The target is a cytochrome c domain-containing protein from a Gemmatimonadales bacterium.

Target sequence: MAKLNPNSPRSPFPAILSLLFLSLLAGCGEQEDWSPLDGPWDPNHPDAEAILQAPAPDAPIDVEMAEAGERWYRVRGCLACHRLDDEDVVGPSLKGITLRREYDWYRAMVLRPDSMLQNDPIAQELLEIYRIPMPRQGVDDLRVRAMWEFHRQLDREAFSLEGR

Starting minibinder sequence: MHHSSSSYLRRVLRHMPDIDFDSFFDYVKENYPELLEFEDDNGNFKMDEDDEYQFQQAWIDFIRSRL

Folding the sequences together gives this model.
């Protein structure tokens, strides 16, 4: 009685499953381990647009981003010309800025103040009041986004929920 | 606010490319050298209220010198 090996390895169905399996591997990425706050900003990172997205006014505070924003606000010298209390010095106090302006306006003022003076009536009015132009700050989009989160945190504490 | 296109606004816009922090620090070195001592060992500014006032005056004077 001969036990012949049937040539069952030629079944086409396992090969089809293997091909489908290989196509799924192309979608893997490790994008979520990278933190922009820990190293140099990469504007070409696949997640850059989501990281920089303007927050909804009622979005929860990203505390890590707000803490980074506070540090950059201090070490970049913003505080010397823009107080965060009720006093103006060289420029207007930025207390309540997140209640007065949209993020895209704030971002444009920090990144491109000359363009804003050319095109924006509010920027032109501020120059008439304060008489001292704001220079290009030399910060990147991440720093601006983080400083906005810092302003959001301060304004939420000062105006929204204190003692409610 | 038809006056918002005044000669002052046009003068500021003309000089905005020449108003940068490198030029400001050259101005500080020449006119306000005491401000160069407010930087700590980590390269961060450490300024008390009197230091901040001098920084503000230096910036105002720099802007006026460029306009």
């Amino acid at each position: 009685m001969a036990k012949l090996n049937p040539n069952s390895p030629r079944s086409p169905f396992p090969a089809i499953l293997s091909l489908l399996f290989l196509s799924l591997l192309a979608g893997c990425g490790e994008q979520e381990d990278w933190s922009p706050l820990d190293g140099p900003w990469d504007p070409n990172h696949p997640d850059a647009e989501a990281i920089l997205q303007a927050p909804a006014p009622d979005a929860p505070i990203d505390v890590e981003m707000a803490e980074a924003g506070e540090r950059w606000y201090r070490v970049r010298g913003c505080l010397a010309c823009h107080r965060l209390d009720d006093e103006d010095v060289v420029g207007p106090s930025l207390k309540g800025i997140t209640l007065r302006r949209e993020y895209d306006w704030y971002r444009a003022m920090v990144l491109r103040p000359d363009s804003m003076l050319q095109n924006d009536p509010i920027a032109q009015e501020l120059l008439e009041i304060y008489r001292i132009p704001m220079p290009r700050q030399g910060v990147d989009d991440l720093r601006v986004r983080a400083m906005w989160e810092f302003h959001r945190q301060l304004d939420r504490e000062a105006f929204s929920l204190e003692g409610r | 606010m038809h006056h918002s296109s005044s000669s002052y606004l046009r003068r500021v816009l003309r000089h905005m490319p020449d108003i940068d922090f490198d030029s400001f620090f050259d101005y500080v070195k020449e006119n306000y050298p005491e401000l160069l001592e407010f930087e700590d060992d980590n390269g961060n500014f450490k300024m008390d209220e009197d230091d901040e006032y001098q920084f503000q005056q230096a910036w105002i004077d720099f802007i006026r010198s460029r306009l």

All structures and changes in binding described here are computed by a model that assesses predicted interfaces, and none is measured.

## Variant 1: L13P

According to the structural model, L13P greatly decreases binding to the target. Leu13, in the binder's first helix, lies against the target's Leu117 and Gln118, whereas the proline variant cannot be placed reliably. Proline lacks the backbone NH that a helix needs, so it probably distorts the helix while removing a hydrophobic contact.

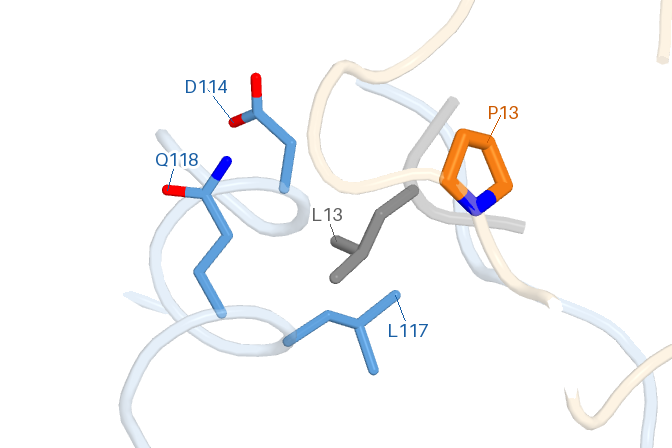
L13P (old side chain gray, new orange) is laid onto the earlier pose beside target residues Asp114, Leu117 and Gln118 (blue). Here and below, any dashes link polar atoms that lie close in one sampled model; the discussion ignores those that don't recur across predictions.

## Variant 2: N44Y

The N44Y swap is predicted to leave the complex essentially unchanged. Asn44, in a binder loop, touches the target's Val75, and tyrosine also reaches Arg76. The site seems to tolerate a ring without profiting from it, and the starting design remains the running best.

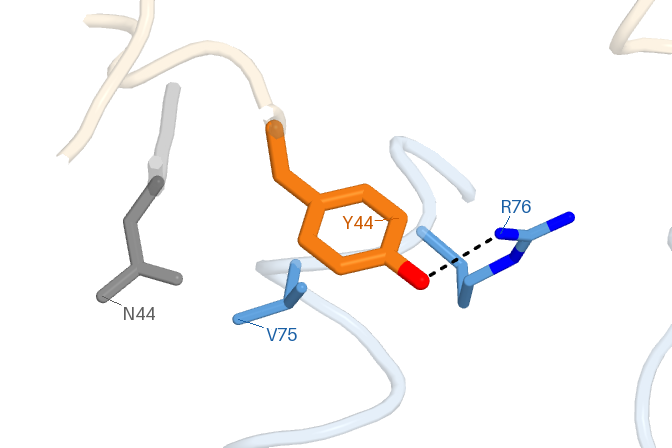
N44Y is shown with the target's Val75 and Arg76.

## Variant 3: S4H, N44F, Q56E

The variant combining S4H, N44F and Q56E is expected to bind far worse, and its position on the target is uncertain. Binder Ser4 has no lasting contact, and position 44 has already accepted a ring. Suspicion therefore falls on Gln56 in the binder's fourth helix, which hydrogen-bonds to the backbone of target Ala80 and rests against Val89 and Val90. Glutamate would bring charge to this nonpolar patch, although its effect is not isolated.

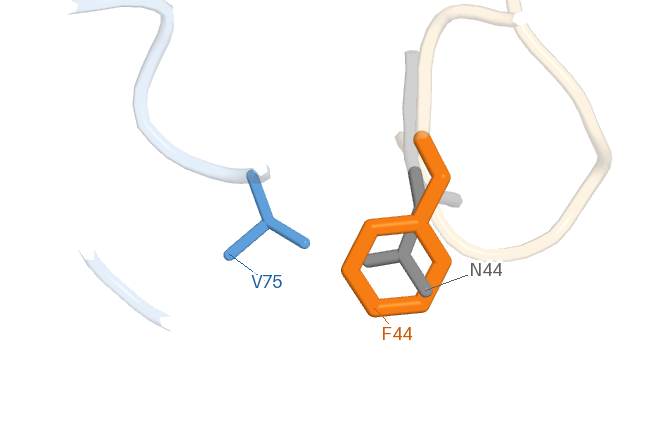
N44F is overlaid on the earlier pose near the target's Val75.

## Variant 4: L13E, F21I, N44T

In the model, L13E, F21I and N44T together decrease binding, and no dependable arrangement emerges. Glutamate puts a charge where binder Leu13 meets target Leu117. Isoleucine removes the second-helix ring that touches target Pro135 and Gln137, and threonine changes the contact with target Val75. Any of these could contribute.

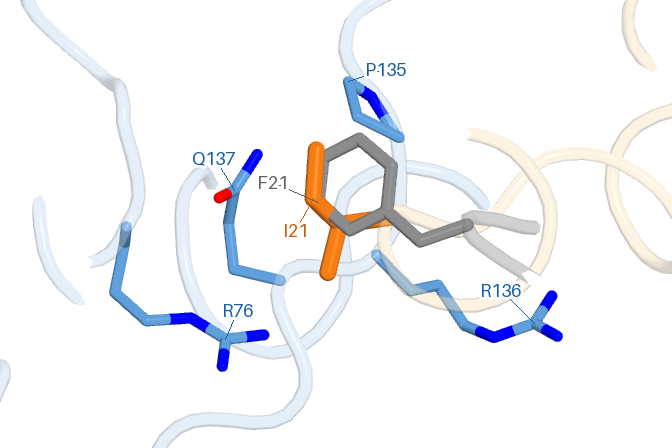
F21I is shown with the target's Arg76, Pro135, Arg136 and Gln137.

## Variant 5: Q56L

The computed effect of Q56L is to destabilize the complex, leaving the binder without a clear placement. Leucine might seem a match for the target's Val89 and Val90, but its branched side chain may fit poorly between them and Ala80. It also cannot make glutamine's hydrogen bond, and this variant alone does not separate the two explanations.

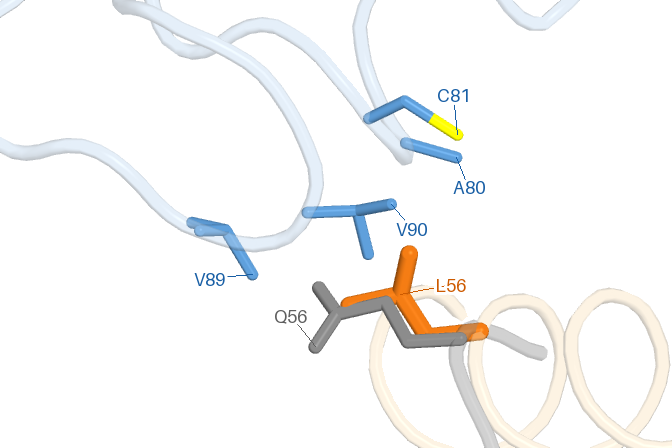
Q56L is shown among the target's Ala80, Cys81, Val89 and Val90.

## Variant 6: S6E, F21W

The variant with S6E and F21W is predicted to bind better and becomes the running best. Binder position 6 makes no persistent contact with either side chain. Trp21 keeps phenylalanine's contact with target Pro135 but loses Gln137, while binder Phe45 gains a backbone-to-backbone hydrogen bond with target Val75. A broad indole suits the face of a proline, making F21W the likelier contributor, but the swaps are not tested separately.

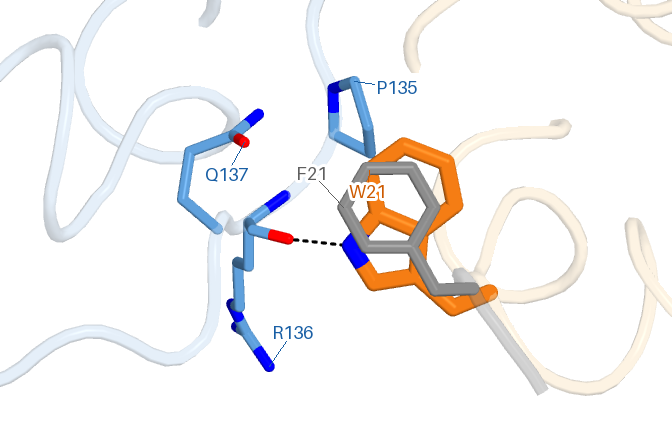
F21W is shown beside the target's Pro135, Arg136 and Gln137.

## Variant 7: F45E, I63G

According to the model, F45E with I63G sharply decreases binding, and the binder has no well-defined position. Its loop residue Phe45 normally covers target Val75, Arg76 and Gly77, while Ile63 in the fourth helix meets target Ile132 and Pro133. The swaps strip nonpolar surface from both sites, and glycine may also loosen the helix.

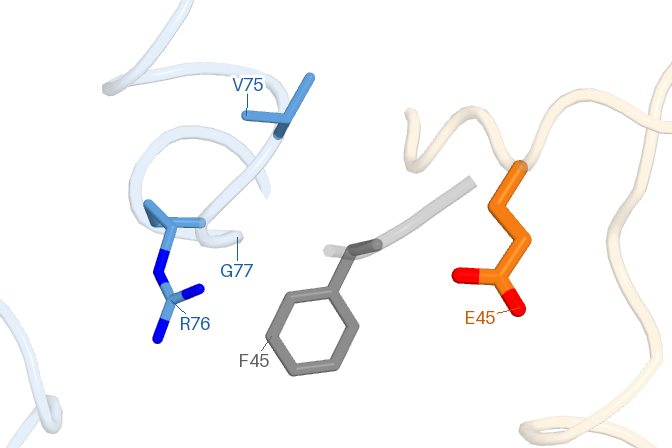
F45E is superimposed on the earlier pose with the target's Val75, Arg76 and Gly77.

## Variant 8: L9V, W21F, F45G

Together, L9V, W21F and F45G are predicted to destabilize the complex. The binder shifts, so that Val9 touches target Leu117 as well as the Gln124 reached by leucine, and binder Val12 also meets Leu117. Phe21 retains target Pro135 and recovers Gln137. Gly45, however, loses the hydrogen bond and contacts around target Val75 and only grazes Arg74. Losing this anchor may explain the decline, though the tryptophan is removed at the same time.

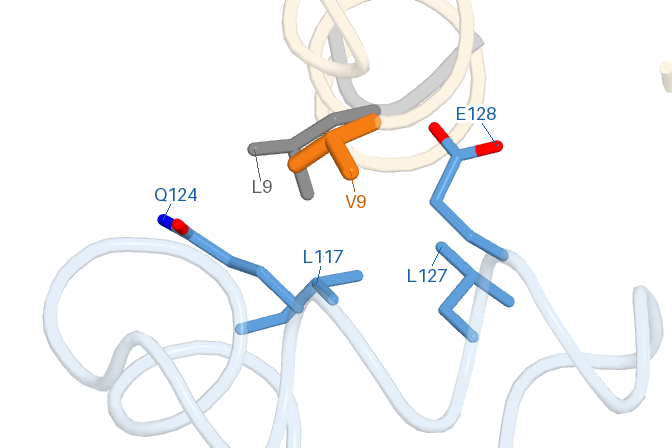
L9V is shown with the old binder laid onto the new pose, near the target's Leu117, Gln124, Leu127 and Glu128.

## Variant 9: S5M, Y8W, W59Y

The S5M, Y8W and W59Y variant is modelled as binding much worse, with no trustworthy placement. Binder Ser5 has no regular contact, but Tyr8 in the first helix lies against target Leu127 and Arg131 and hydrogen-bonds to the latter's backbone. Trp59 in the fourth helix rests on target Pro135. Aromatic residues differ in shape and donor position, so these exchanges may be less conservative than they look.

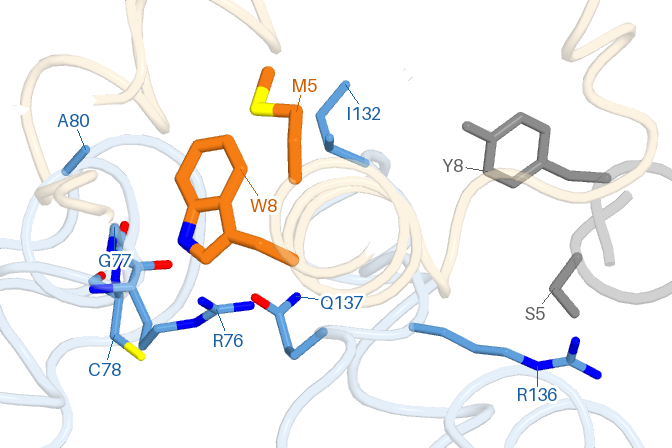
Y8W and S5M are laid onto the earlier pose, with target residues including Arg76, Ala80, Ile132 and Arg136.

## Variant 10: N42V, F45T

The model indicates that N42V with F45T decreases binding. Binder loop position 42 makes no sustained contact before or after. Thr45 keeps its contact and backbone bond with target Val75 and adds another hydrogen bond, but no longer covers Arg76 or Gly77. The added bond apparently does not compensate for the missing ring, although Val42 could also affect the loop.

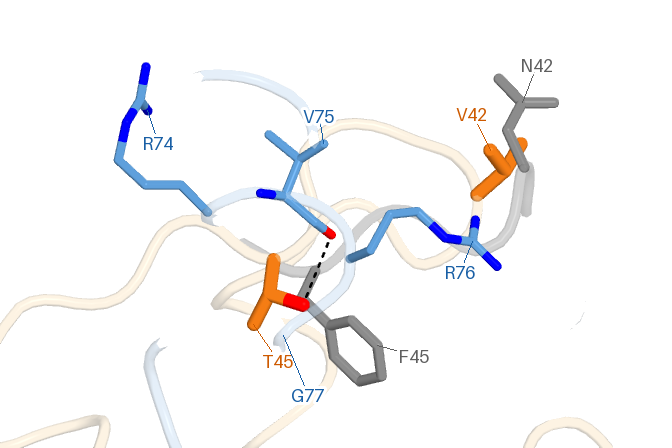
F45T and N42V are shown with the target's Arg74, Val75, Arg76 and Gly77.

## Variant 11: D20N, V28A, N42E

The combination of D20N, V28A and N42E is computed to stabilize the complex, and it becomes the running best. Binder Asn20 now brushes target Pro135, while positions 28 and 42 still lack steady contacts. Elsewhere, binder Ile19 settles against target Pro133, and Trp59 gains a hydrogen bond to that proline's backbone. The benefit may be indirect, through better seating, and the contacts do not reveal which swap is responsible.

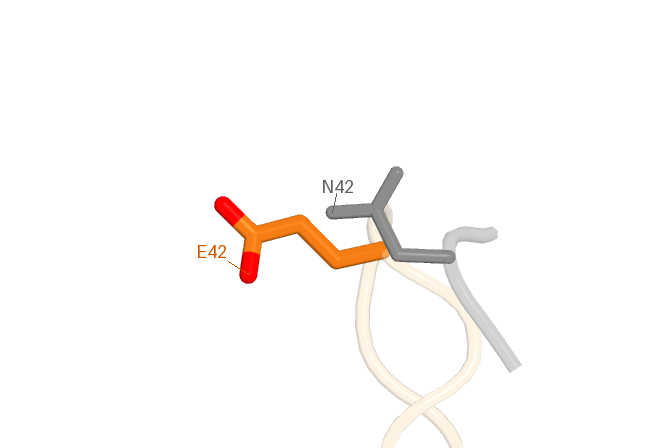
N42E is shown, with no target residue near enough to draw.

## Variant 12: Q56A

The Q56A variant is predicted to bind better and is carried forward as the running best. Alanine gives up the hydrogen bond to target Ala80 and only lightly touches Ala80, Val89 and Val90. In exchange, binder Glu52 reaches target Leu79, and binder Ile60 reaches Val90. A small, helix-favoring residue probably lets its neighbors settle against the target. Since alanine also lacks the hydrogen bond, the earlier loss with leucine now looks like a matter of bulk or shape.

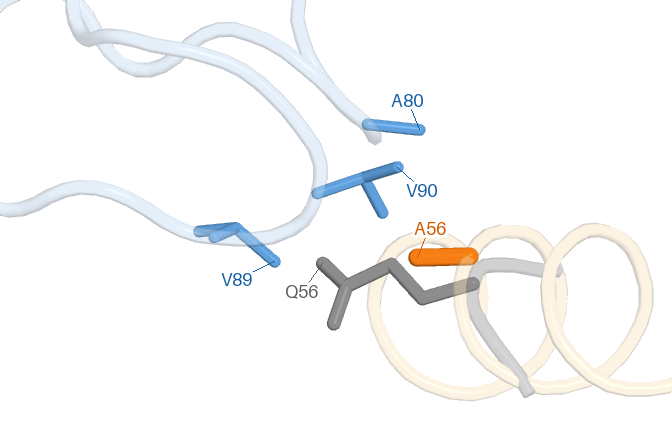
Q56A is shown with the target's Ala80, Val89 and Val90.

## Variant 13: L9Y, I19L, M47S

According to the model, L9Y, I19L and M47S together greatly decrease binding. Tyr9 keeps leucine's contacts with target Leu117 and Gln124 and hydrogen-bonds to both. Leu19 still meets target Pro133, while Ser47 loses methionine's faint contact with target Gly77 and Ala80. Binder Trp21 gains contact and a hydrogen bond with target Gln137, and binder Glu39 forms a salt bridge with target Arg71. These mostly added contacts do not explain the loss.

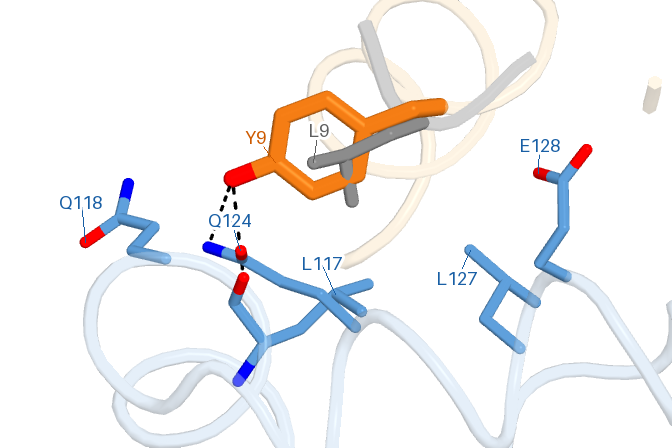
L9Y is shown with the target's Leu117, Gln118, Gln124, Leu127 and Glu128.

## Variant 14: M47S, E52I, F55Q

The predicted result of M47S, E52I and F55Q is a strongly destabilized complex of uncertain geometry. All three positions face the target's Ala80: Met47 skims it from a loop, Phe55 contacts it from the fourth helix, and Glu52 touches both it and Leu79. Replacing methionine and phenylalanine with polar residues plausibly uncovers this patch, though no single swap can be blamed.

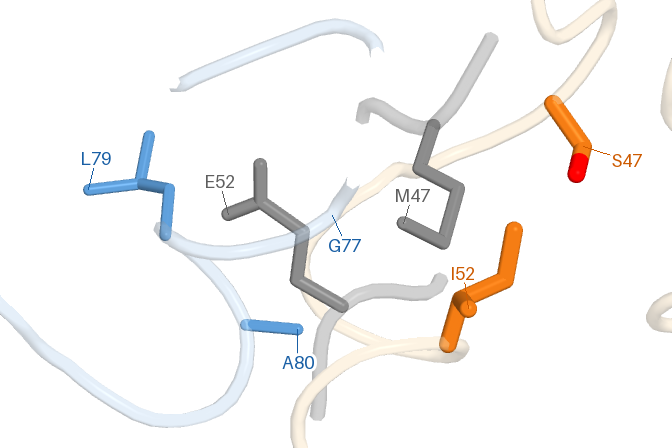
E52I and M47S are overlaid on the earlier pose beside the target's Gly77, Leu79 and Ala80.

## Variant 15: F45M, E52D

The variant carrying F45M and E52D is expected to bind worse. Met45 preserves the backbone bond to target Val75 and the contacts with Val75 and Arg76. The shorter Asp52 keeps target Ala80 but loses Leu79, while binder Trp21 picks up target Gln137. The reduced reach at 52 may be costly, as may exchanging a rigid ring for a flexible chain at 45.

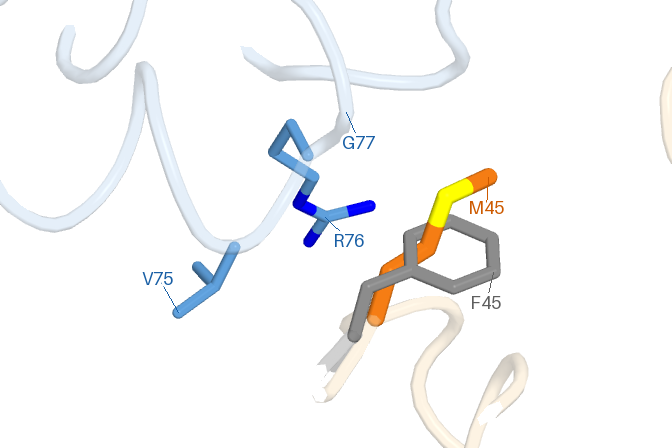
F45M is shown against the target's Val75, Arg76 and Gly77.

## Variant 16: I19L

In the structural model, I19L alone decreases binding. Leucine keeps the contact with target Pro133 and adds Pro135. Binder Glu39 also gains a salt bridge with target Arg71, and the backbone of binder Glu42 hydrogen-bonds to target Arg76. The contacts do not account for the decline; isoleucine's branching near the backbone may hold this loop in a more suitable shape.

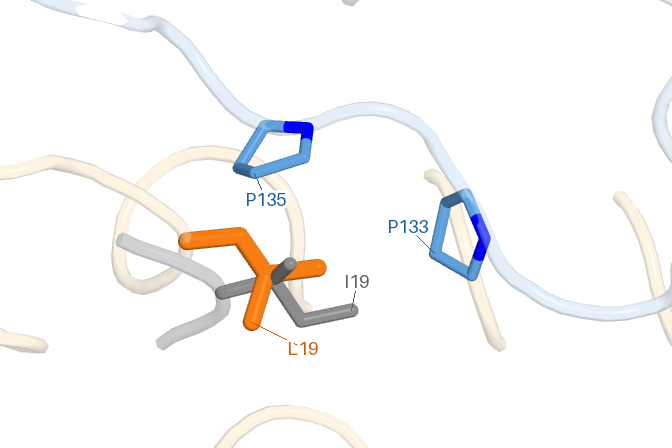
I19L is shown beside the target's Pro133 and Pro135.

## Variant 17: L9Y, I19L, E52I

Combining L9Y, I19L and E52I is predicted to destabilize the complex severely. Tyr9 again touches and hydrogen-bonds to target Leu117 and Gln124, Leu19 stays on target Pro133, and Ile52 retains glutamate's contacts with target Leu79 and Ala80. Binder Trp21 adds target Gln137. The contacts again leave the loss unexplained. Both Tyr9 variants fare far worse, against a more moderate loss for I19L alone, which suggests that the bulky ring is unfavorable, although it is never tested by itself.

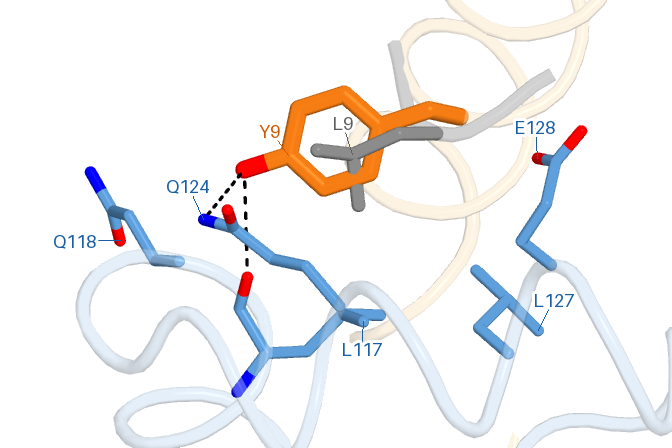
L9Y is shown among the target's Leu117, Gln118, Gln124, Leu127 and Glu128.

## The final design

The best design overall is variant 12, carrying S6E, D20N, F21W, V28A, N42E and Q56A. It is predicted to bind far better than the start, with a confidently modelled interface.

Final sequence: MHHSSESYLRRVLRHMPDINWDSFFDYAKENYPELLEFEDDEGNFKMDEDDEYQFAQAWIDFIRSRL

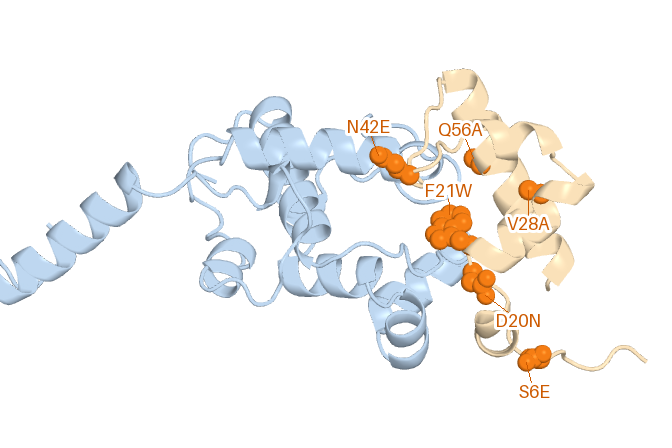
The final complex is shown with the target in pale blue, the binder in pale orange and the side chains that differ from the start as orange spheres.

The predictions favor a largely nonpolar binder surface spread over three regions of the target. Against the target's Leu117, Gln124 and Leu127, they favor an intact first helix bearing aliphatic Leu9, Val12, Leu13 and Met16, with Tyr8 hydrogen-bonding to the backbone of target Arg131. Along the target loop from Ile132 to Arg136, they favor branched Ile19, Ile60 and Ile63, together with Trp21 and Trp59, which both lie against Pro135 and hydrogen-bond to the target backbone. From target Val75 to Ala80, they favor Phe45 with its backbone bond, the long side chain of Glu52 and the ring of Phe55, while position 44 accepts asparagine or tyrosine. Position 56, facing target Val89 and Val90, does best with a small alanine.

The clearest swaps to avoid, each predicted to weaken binding by itself, are proline at 13 and leucine at 19 or 56. Tyrosine at 9, replacements for Phe45 and the loss of nonpolar side chains at the interface are also disfavored, on the weaker evidence of combined swaps. Extra hydrogen bonds and salt bridges do not by themselves improve the predictions for this target, and the fit of the side chains appears to matter more.